Editing a nanobody against a VCBS domain-containing protein, one design at a time

The target is a VCBS domain-containing protein from Pseudomonadota, and the binder is a nanobody. Residues are numbered straight along each chain as shown.

Target sequence: TNVVGVAKGTVPTGQNVTGNVNTAVNGEYGKIVLKADGSYTYELNNNDPRVNALLDGQQLKDTFTYTIRDADGDVSTTTITVTINGHTDGVPGVTVPDANG

Starting nanobody, the first reference: QVKLEESGGGLVQAGGSLRLSCAASGRTASDYNMGWFRQTPGKERELVAAISPDGRRTHYADSVKGRFTISRDNAKSTVYLQMNSLKPEDTAVYYCAAWSLNDPSLYWGPGTQVTVSS

Folding the sequences together gives this model.
Amino acid sequence: TNVVGVAKGTVPTGQNVTGNVNTAVNGEYGKIVLKADGSYTYELNNNDPRVNALLDGQQLKDTFTYTIRDADGDVSTTTITVTINGHTDGVPGVTVPDANG
Amino acid sequence: QVKLEESGGGLVQAGGSLRLSCAASGRTASDYNMGWFRQTPGKERELVAAISPDGRRTHYADSVKGRFTISRDNAKSTVYLQMNSLKPEDTAVYYCAAWSLNDPSLYWGPGTQVTVSS
């Protein structure tokens, strides 16, 4: 099973995405690198005013669509949503979801 | 679809005070975070103060804590920055901003100059 595609945002039901694996994909508030094995990193854009000014108790969400292909060639497309949290110190933190699929 | 316009800038002596206003027009400005940023030539805009839609949460840059106060009046669709004990370092163009948590909206006013003379 590998990731075969990554894109910003959502796609219509039934569509798949291809490409951008192991490369930076710009989201709304930062960028993701999603590897073929399903691991990823997210780099927050601290220069974005919406991120810079995120208040304690507030969240921003950055959503990406990815497609996986299993050993039988079957494809599945779903999303990963990165949550950016405000902090009392004024430094936003990133919370990543547990992917279970 | 949110239009912002700042007022209240000008020239002031060090130690003085100014009150900036930011009038918002358009759809439901009261649903937005609002705030003030400032910029000097050759530098990026820096956050000065931010306030939540309901006015219950605020944040200030360390450089202005205790001297500046942000507030909002949602009935008037207006956000204020009370600037006390002004220093020459506070000289900048001050920009009002509004942004949503639920979509990528980000709106800026045209800016107002604040100049603090020594």

Every structure here is modelled, and every effect on binding comes from a computed interface score; nothing has been measured at the bench.

The first design makes the edit S105L, in CDR3, the longest of the nanobody's three binding loops. With S105L, this binder is predicted to grip the target worse, so the reference stays as it is. In the reference, S105 only grazes the target's R50. With leucine the model settles on no reliable pose, so there is no new contact to read. A likely reason is size: a bulky side chain replaces a very small one where the chains already come close.

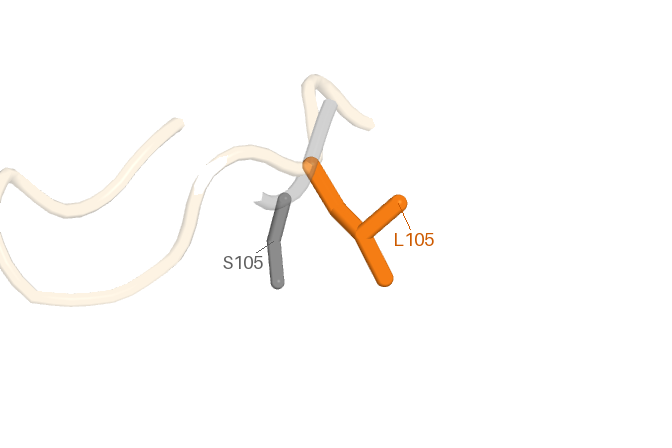
S105L in close-up, with the old side chain in gray and the new one in orange; target residues are colored blue in these views, but none is close enough to be drawn here. Throughout, dashed lines are the polar contacts of just the one model drawn; the description keeps to bonds found in a majority of the models.

The next design joins two edits, N33F in CDR1 and L101S in CDR3. Under N33F/L101S, the interface with the target is predicted to become far weaker, and the reference is kept. Before the edits, the binder's N33 hydrogen-bonds to the target's Q58, and L101 rests against that same residue. Phenylalanine's side chain cannot hydrogen-bond, and serine offers much less surface than leucine, so both contacts are plausibly at risk. The model gives no dependable pose, and the pair cannot be split to say which edit matters more.

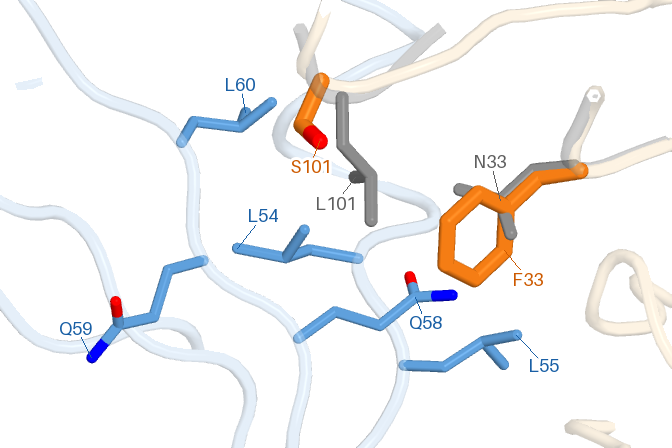
N33F and L101S laid onto the earlier design's pose, near L54, L55, Q58, Q59 and L60 of the target.

Another pair follows: A50L in CDR2 and W99D in CDR3. The A50L/W99D mutant should, by prediction, bind the target far less avidly than the reference, which is unchanged. The binder's W99 lies against R50 and A53 of the target, while A50 lightly touches A53 and L55. Aspartate could in principle attract the positive R50, but it gives up the broad aromatic surface, which is probably the larger loss. The binding pose is not resolved with confidence, and the share due to A50L is unknown.

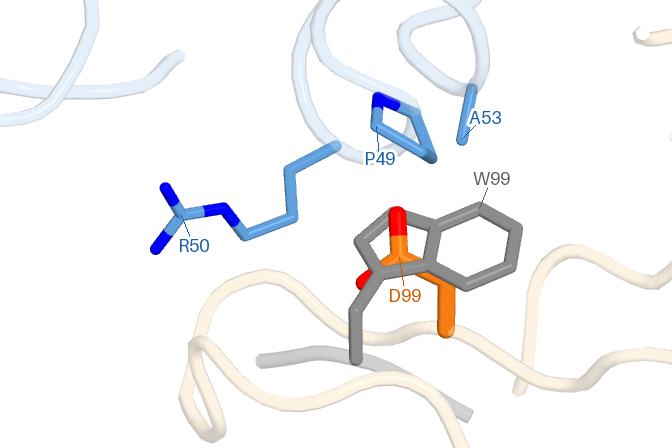
W99D in close-up, with P49, R50 and A53 of the target.

Now I51E and S52T, neighbors in CDR2, are made together. Taken as a pair, I51E/S52T appears in the computed score to disfavor binding, and the reference carries on without them. Both original residues make only light contact: I51 with the target's L55, S52 with L55 and Q58. Glutamate puts a negative charge where a greasy side chain faced a leucine, a poor match that may explain much of the loss. Threonine is a milder change, but its own effect cannot be separated, and no trustworthy pose emerges.

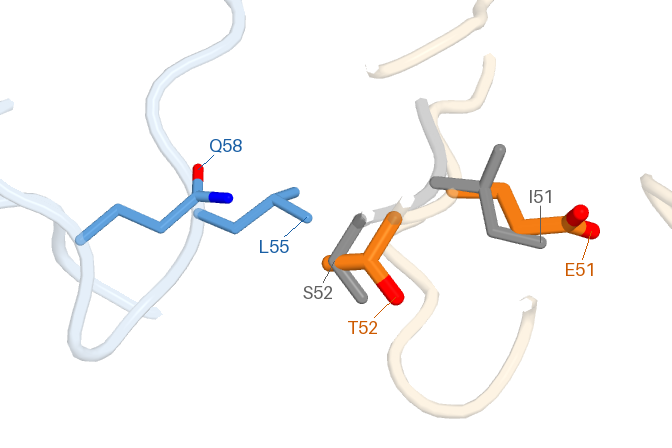
I51E and S52T in close-up, with L55 and Q58 of the target.

Position 105 in CDR3 comes up again, this time as S105N. S105N is predicted to weaken binding greatly, and the reference does not change. The serine being replaced has only its slight touch on the target's R50, and the model cannot place the asparagine variant reliably. Leucine is greasy and asparagine is polar, yet both are predicted to hurt here. What they share is being larger than serine, so limited room is a reasonable inference.

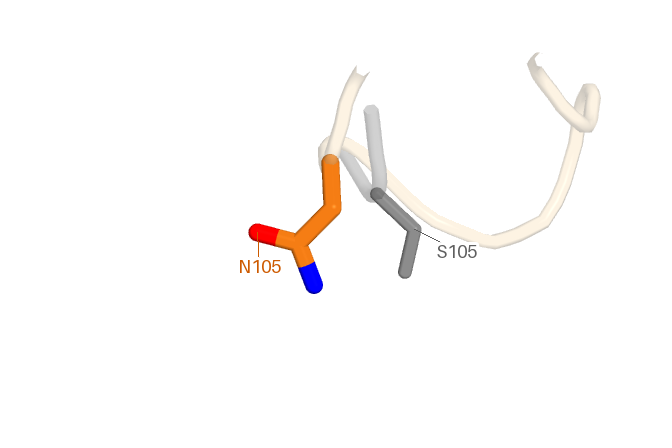
S105N in close-up; no target residue is close enough to be drawn.

In CDR2, the next edit is S52R. Scoring S52R suggests far poorer binding to the target, so S52 remains in the reference. That serine sits lightly against the target's L55 and Q58. Arginine is long and positively charged, and although the target's acidic D56 is nearby, the model finds no convincing pose that uses it. The simplest inference is that so large a side chain does not fit where a small one sat.

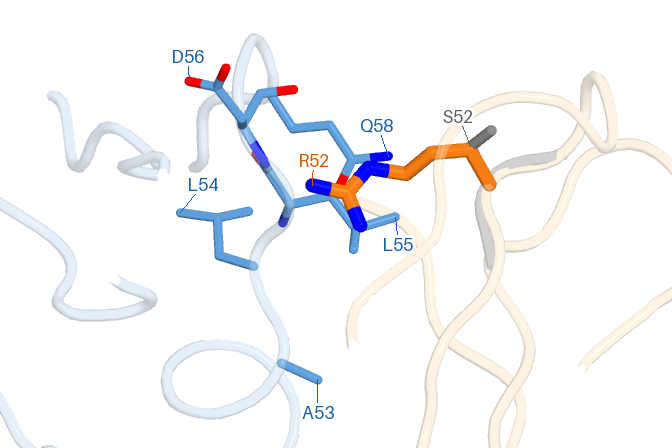
S52R laid onto the earlier design's pose, near A53, L54, L55, D56 and Q58 of the target.

The edit L106Y falls near the end of CDR3. With L106Y, this binder is predicted to grip the target far worse, and the reference keeps its leucine. L106 nestles against the target's P49 and R50. Tyrosine is also largely hydrophobic, but it is bigger and carries a polar hydroxyl, and either feature could upset a close fit. With no reliable pose for the variant, the contacts cannot say which.

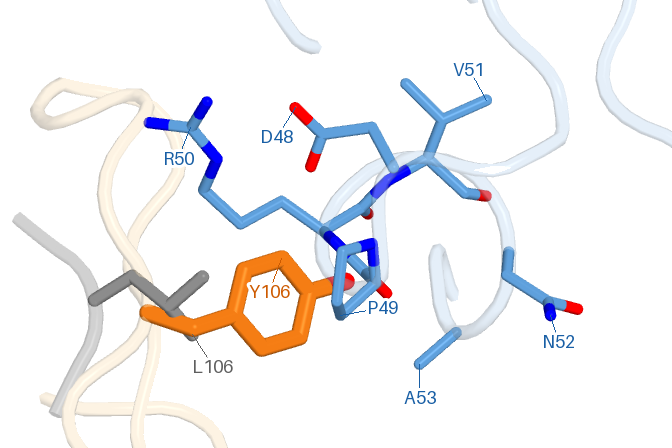
L106Y laid onto the earlier design's pose, near D48, P49, R50, V51, N52 and A53 of the target.

Back in CDR2, the edit is H59Q. Under H59Q, the interface with the target is predicted to become stronger, and this design becomes the new reference. H59 had only brushed the target's L55 and G90. The side chain of Q59 instead hydrogen-bonds to the backbone of the target's N52. Glutamine is polar and flexible, so trading a glancing touch for a hydrogen bond is a plausible source of the gain.

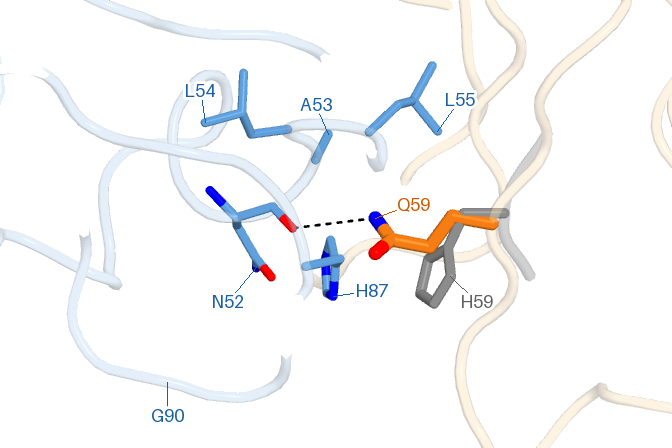
H59Q in close-up, with N52, A53, L54, L55, H87 and G90 of the target.

Next is R57M, also in CDR2 and made on the reference that now carries Q59. The R57M mutant should, by prediction, bind the target about as the reference does, so it is not carried forward. The side chain of R57 hydrogen-bonds to the backbone of the target's D56, whereas M57 merely skims L55 and D56. Losing a visible hydrogen bond at so little predicted cost suggests that this one contributes little, perhaps because methionine's greasy side chain recovers something beside L55.

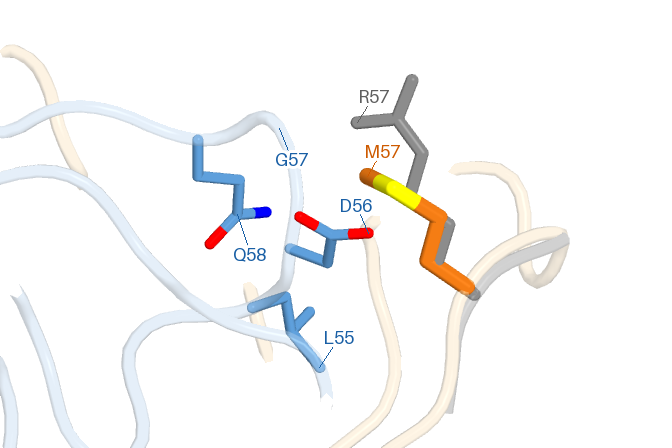
R57M in close-up, with L55, D56, G57 and Q58 of the target.

Two edits now come together, A50N in CDR2 and W99F in CDR3. Taken together, A50N/W99F appears in the computed score to favor binding, and both edits enter the reference. N50 hydrogen-bonds through its side chain to the backbone of the target's A53 and lies against A53 and L55, where A50 had made only faint contact. F99 keeps the tryptophan's contacts with R50 and A53 using a smaller aromatic ring. Q59 also gains contact with L55. The new contacts at N50 are a likely contributor, but the two edits are not tested apart.

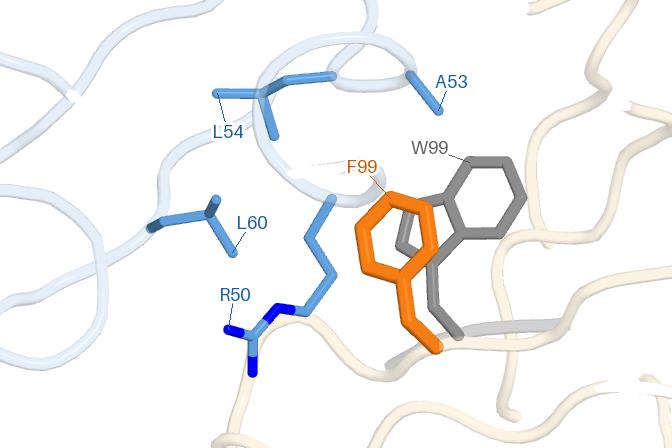
W99F in close-up, with R50, A53, L54 and L60 of the target.

The following design changes CDR3 twice, with F99N and P104N. F99N/P104N is predicted to weaken binding greatly, and the reference stands. N99 barely reaches the target's A53 and loses R50. N104 gains a hydrogen bond to the target's Y29, but P104's contact with E28 and its backbone hydrogen bond to R50 are gone. Elsewhere, N33 gains a hydrogen bond to the backbone of A53, and the framework residue L47 loses its packing there. The new polar contacts evidently do not make up the deficit in the model; losing the aromatic ring is a likely cause, though the edits are paired.

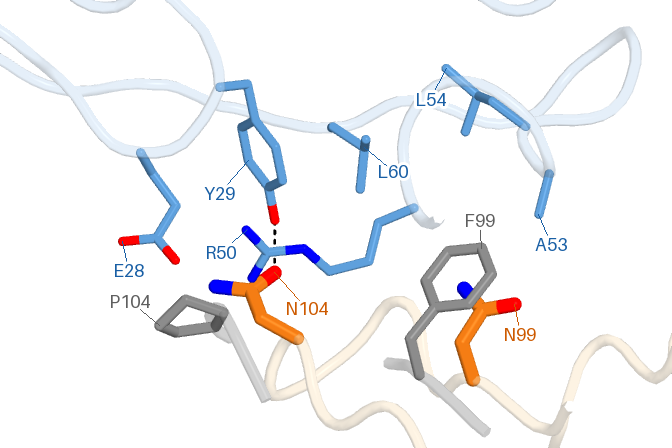
F99N and P104N in close-up, with E28, Y29, R50, A53, L54 and L60 of the target.

Three edits arrive at once: N33E in CDR1, N50A in CDR2 and D103Y in CDR3. Scoring N33E/N50A/D103Y suggests better binding to the target, and the trio becomes the new reference. E33 keeps the hydrogen bond to the target's Q58. A50, alanine once more, still rests on A53 but gives up N50's hydrogen bond and its contact with L55. Y103 makes no steady contact with the target. Meanwhile L101 gains packing on L60, and a backbone hydrogen bond to R50 passes from P104 to S105. The gain may reflect this rearrangement in CDR3, but no single edit can be credited.

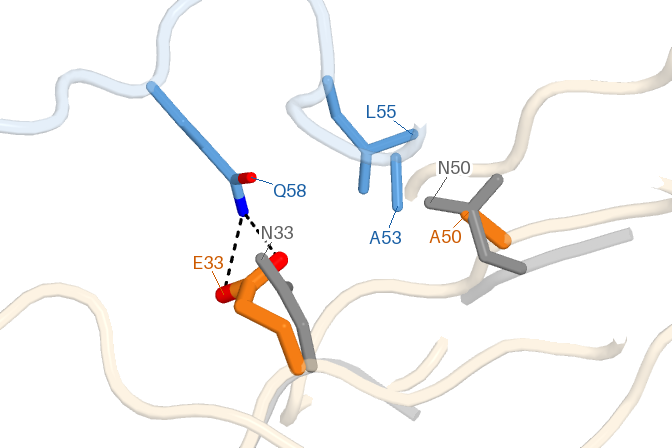
N33E and N50A in close-up, with A53, L55 and Q58 of the target.

F99L then tests the CDR3 aromatic alone. With F99L, this binder is predicted to grip the target far worse, and F99 stays in the reference. L99 still touches the target's R50 but not A53, and three other contacts vanish: A50 with A53, L101 with L60, and P104 with E28. E33 newly packs on A53 and L55, and Q59 regains a hydrogen bond to the backbone of N52, without rescuing the score. Leucine is hydrophobic too, so greasiness alone seems insufficient; the flat aromatic ring probably matters.

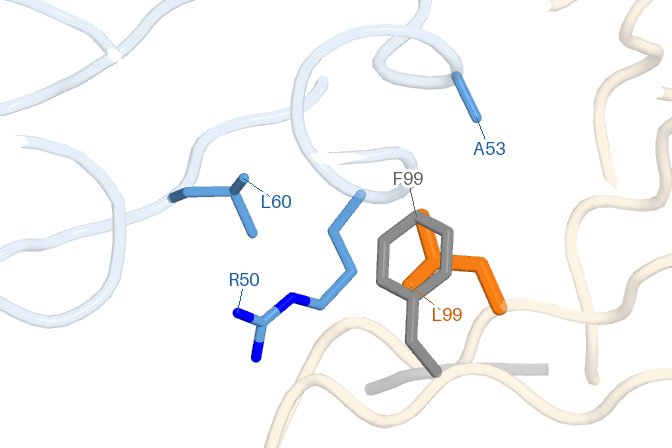
F99L in close-up, with R50, A53 and L60 of the target.

I51V is a gentle edit in CDR2. Under I51V, the interface with the target is predicted to become neither clearly stronger nor weaker, so I51 is retained. Both side chains lightly touch the target's L55. Valine is only slightly smaller than isoleucine and just as nonpolar, which fits a near-neutral result.

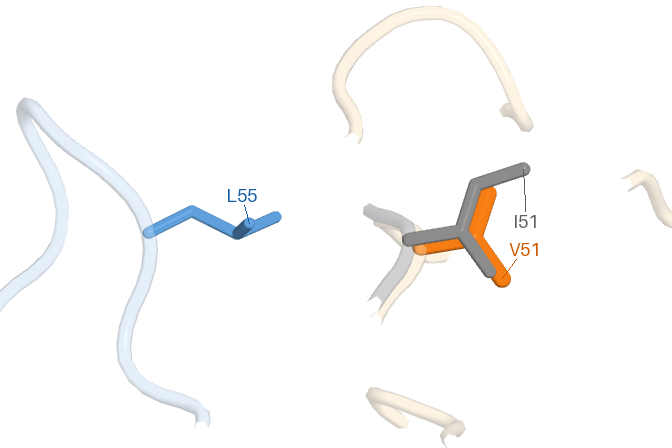
I51V in close-up, with L55 of the target.

At position 33 in CDR1, the edit is E33D. The E33D mutant should, by prediction, bind the target far less avidly than the reference, which keeps its glutamate. E33 hydrogen-bonds to the target's Q58, and the aspartate variant has no pose firm enough to show whether that bond survives. Aspartate has the same charge and a shorter side chain, but reach alone is a poor explanation, since the equally short N33 made this bond earlier. The contacts leave the size of the loss unexplained.

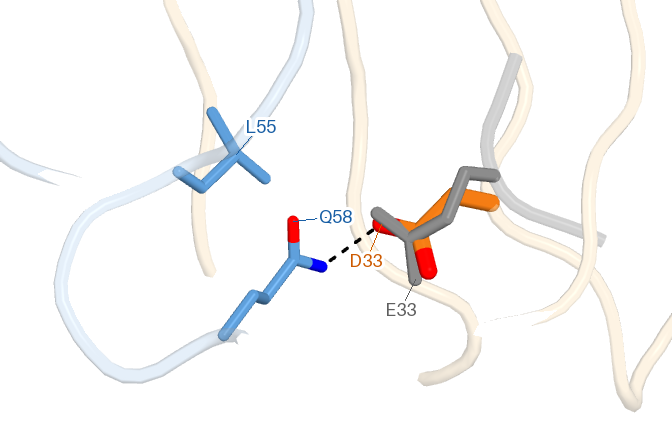
E33D in close-up, with L55 and Q58 of the target.

R57S and Q59H, both in CDR2, form the next design. Taken together, R57S/Q59H appears in the computed score to disfavor binding, and neither is adopted. In the current reference, R57 only skims the target's L55 and D56, while Q59 has light contacts spread over N52, A53, L54, L55 and H87. S57 touches L55 alone, and H59 packs on L55. One firmer contact seems not to replace several lighter ones, although the small serine may also contribute.

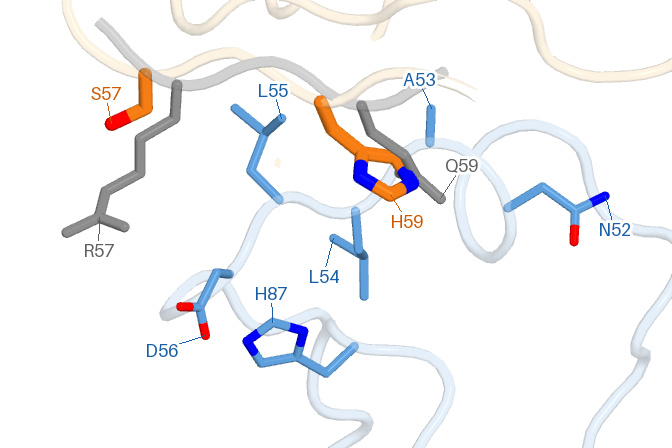
R57S and Q59H in close-up, with N52, A53, L54, L55, D56 and H87 of the target.

Position 99 in CDR3 now receives F99Y. F99Y is predicted to weaken binding greatly, and the reference holds on to phenylalanine. Y99 keeps its contact with the target's R50 but loses A53, and A50 also comes away from A53. L101 gains contact with L54, which does not compensate in the model. The only chemical addition is a hydroxyl, so its polarity or extra size is probably unwelcome near the small, nonpolar A53.

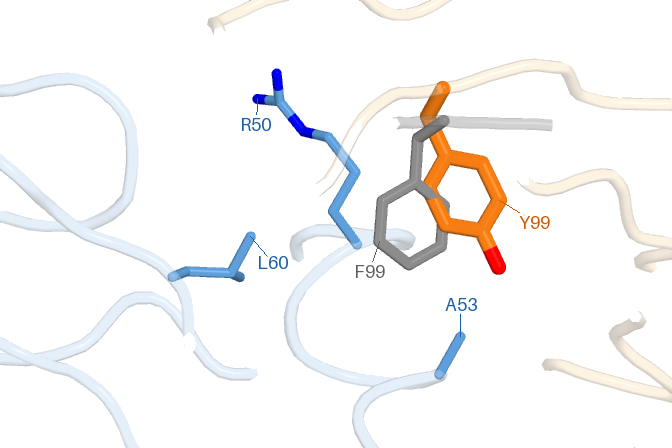
F99Y in close-up, with R50, A53 and L60 of the target.

E33Y in CDR1 and Q59T in CDR2 are paired next. Scoring E33Y/Q59T suggests far poorer binding to the target, and the reference is unchanged. E33 supplies the hydrogen bond to the target's Q58, and Q59 its broad, light contact around L55. Tyrosine swaps a charged side chain for a bulky aromatic one, and threonine is shorter than glutamine. Either could hurt, but the pose is unreliable and the effects cannot be divided.

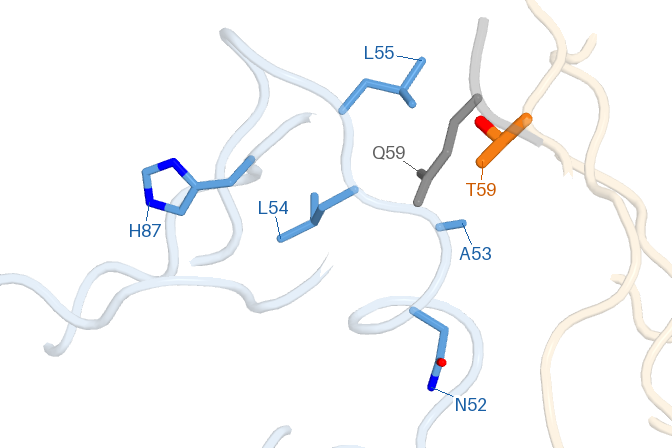
Q59T in close-up, with N52, A53, L54, L55 and H87 of the target.

One more design combines A50L and Q59S in CDR2 with S100Y in CDR3. With A50L/Q59S/S100Y, this binder is predicted to grip the target far worse, and the reference is left alone. A50 packs on the target's A53, Q59 reaches lightly across several residues, and S100 just meets L60. Two small residues become large and a long one becomes short, so the fit could fail at any of the three. The model offers no steady pose to decide among them.

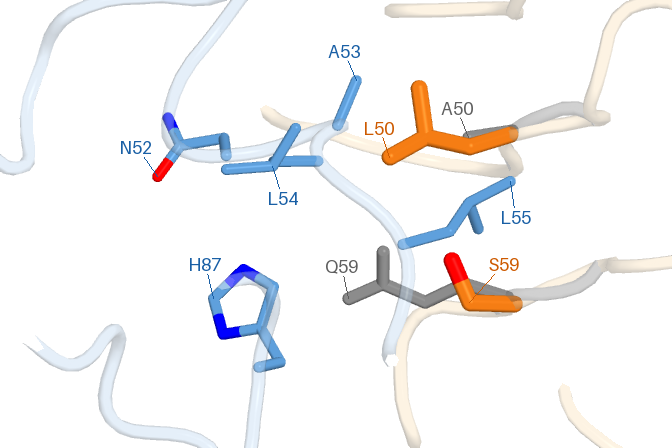
A50L and Q59S laid onto the earlier design's pose, near N52, A53, L54, L55 and H87 of the target.

The best design overall is therefore the one that arose with N33E/N50A/D103Y. Relative to the starting nanobody it carries N33E, H59Q, W99F and D103Y, with alanine back at position 50, and it is predicted to bind far better than that start.

Final design: QVKLEESGGGLVQAGGSLRLSCAASGRTASDYEMGWFRQTPGKERELVAAISPDGRRTQYADSVKGRFTISRDNAKSTVYLQMNSLKPEDTAVYYCAAFSLNYPSLYWGPGTQVTVSS

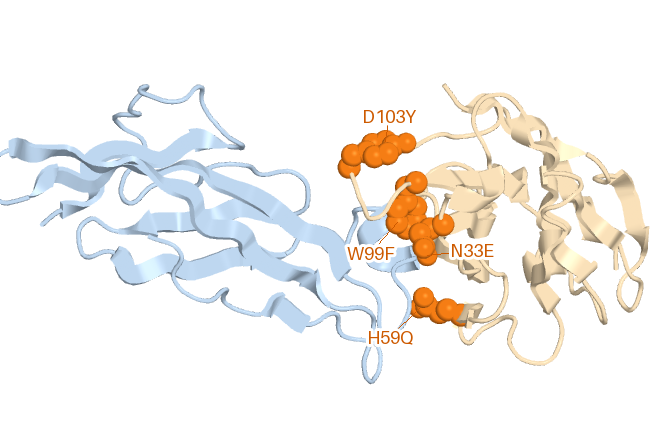
The whole final complex, with the target in pale blue, the binder in pale orange, and the side chains that differ from the start as orange spheres.

What this target wants, as far as the predictions go, is a closely fitted, mostly nonpolar surface with a few well-placed polar contacts. In CDR3, position 99 favors a plain aromatic ring against the target's R50 and A53: phenylalanine is preferred, while leucine and tyrosine each cost a great deal when tested alone. Position 106 favors leucine against P49 and R50, and position 105 favors small serine over leucine or asparagine. L101, against Q58 and L60, and P104, against E28, look worth keeping, though both were changed only alongside other edits.

In CDR1, position 33 favors glutamate bonded to Q58; even aspartate is predicted to be much worse. In CDR2, glutamine at 59 beats histidine when tested alone, and position 52 favors a small side chain over arginine. Position 51 accepts isoleucine or valine, and a charge there is doubtful. Position 50 accommodates alanine or asparagine in improved designs, while leucine appears only in combinations that fail in the model. Position 57 tolerates methionine, so its hydrogen bond seems dispensable. The framework residues F37, L47 and W108 also line the interface, against P49, N52 and A53, but were never varied. The predictions advise against bulk at tight positions, polar replacements for the packed CDR3 side chains, and counting a new hydrogen bond as a gain when the packing around it is lost.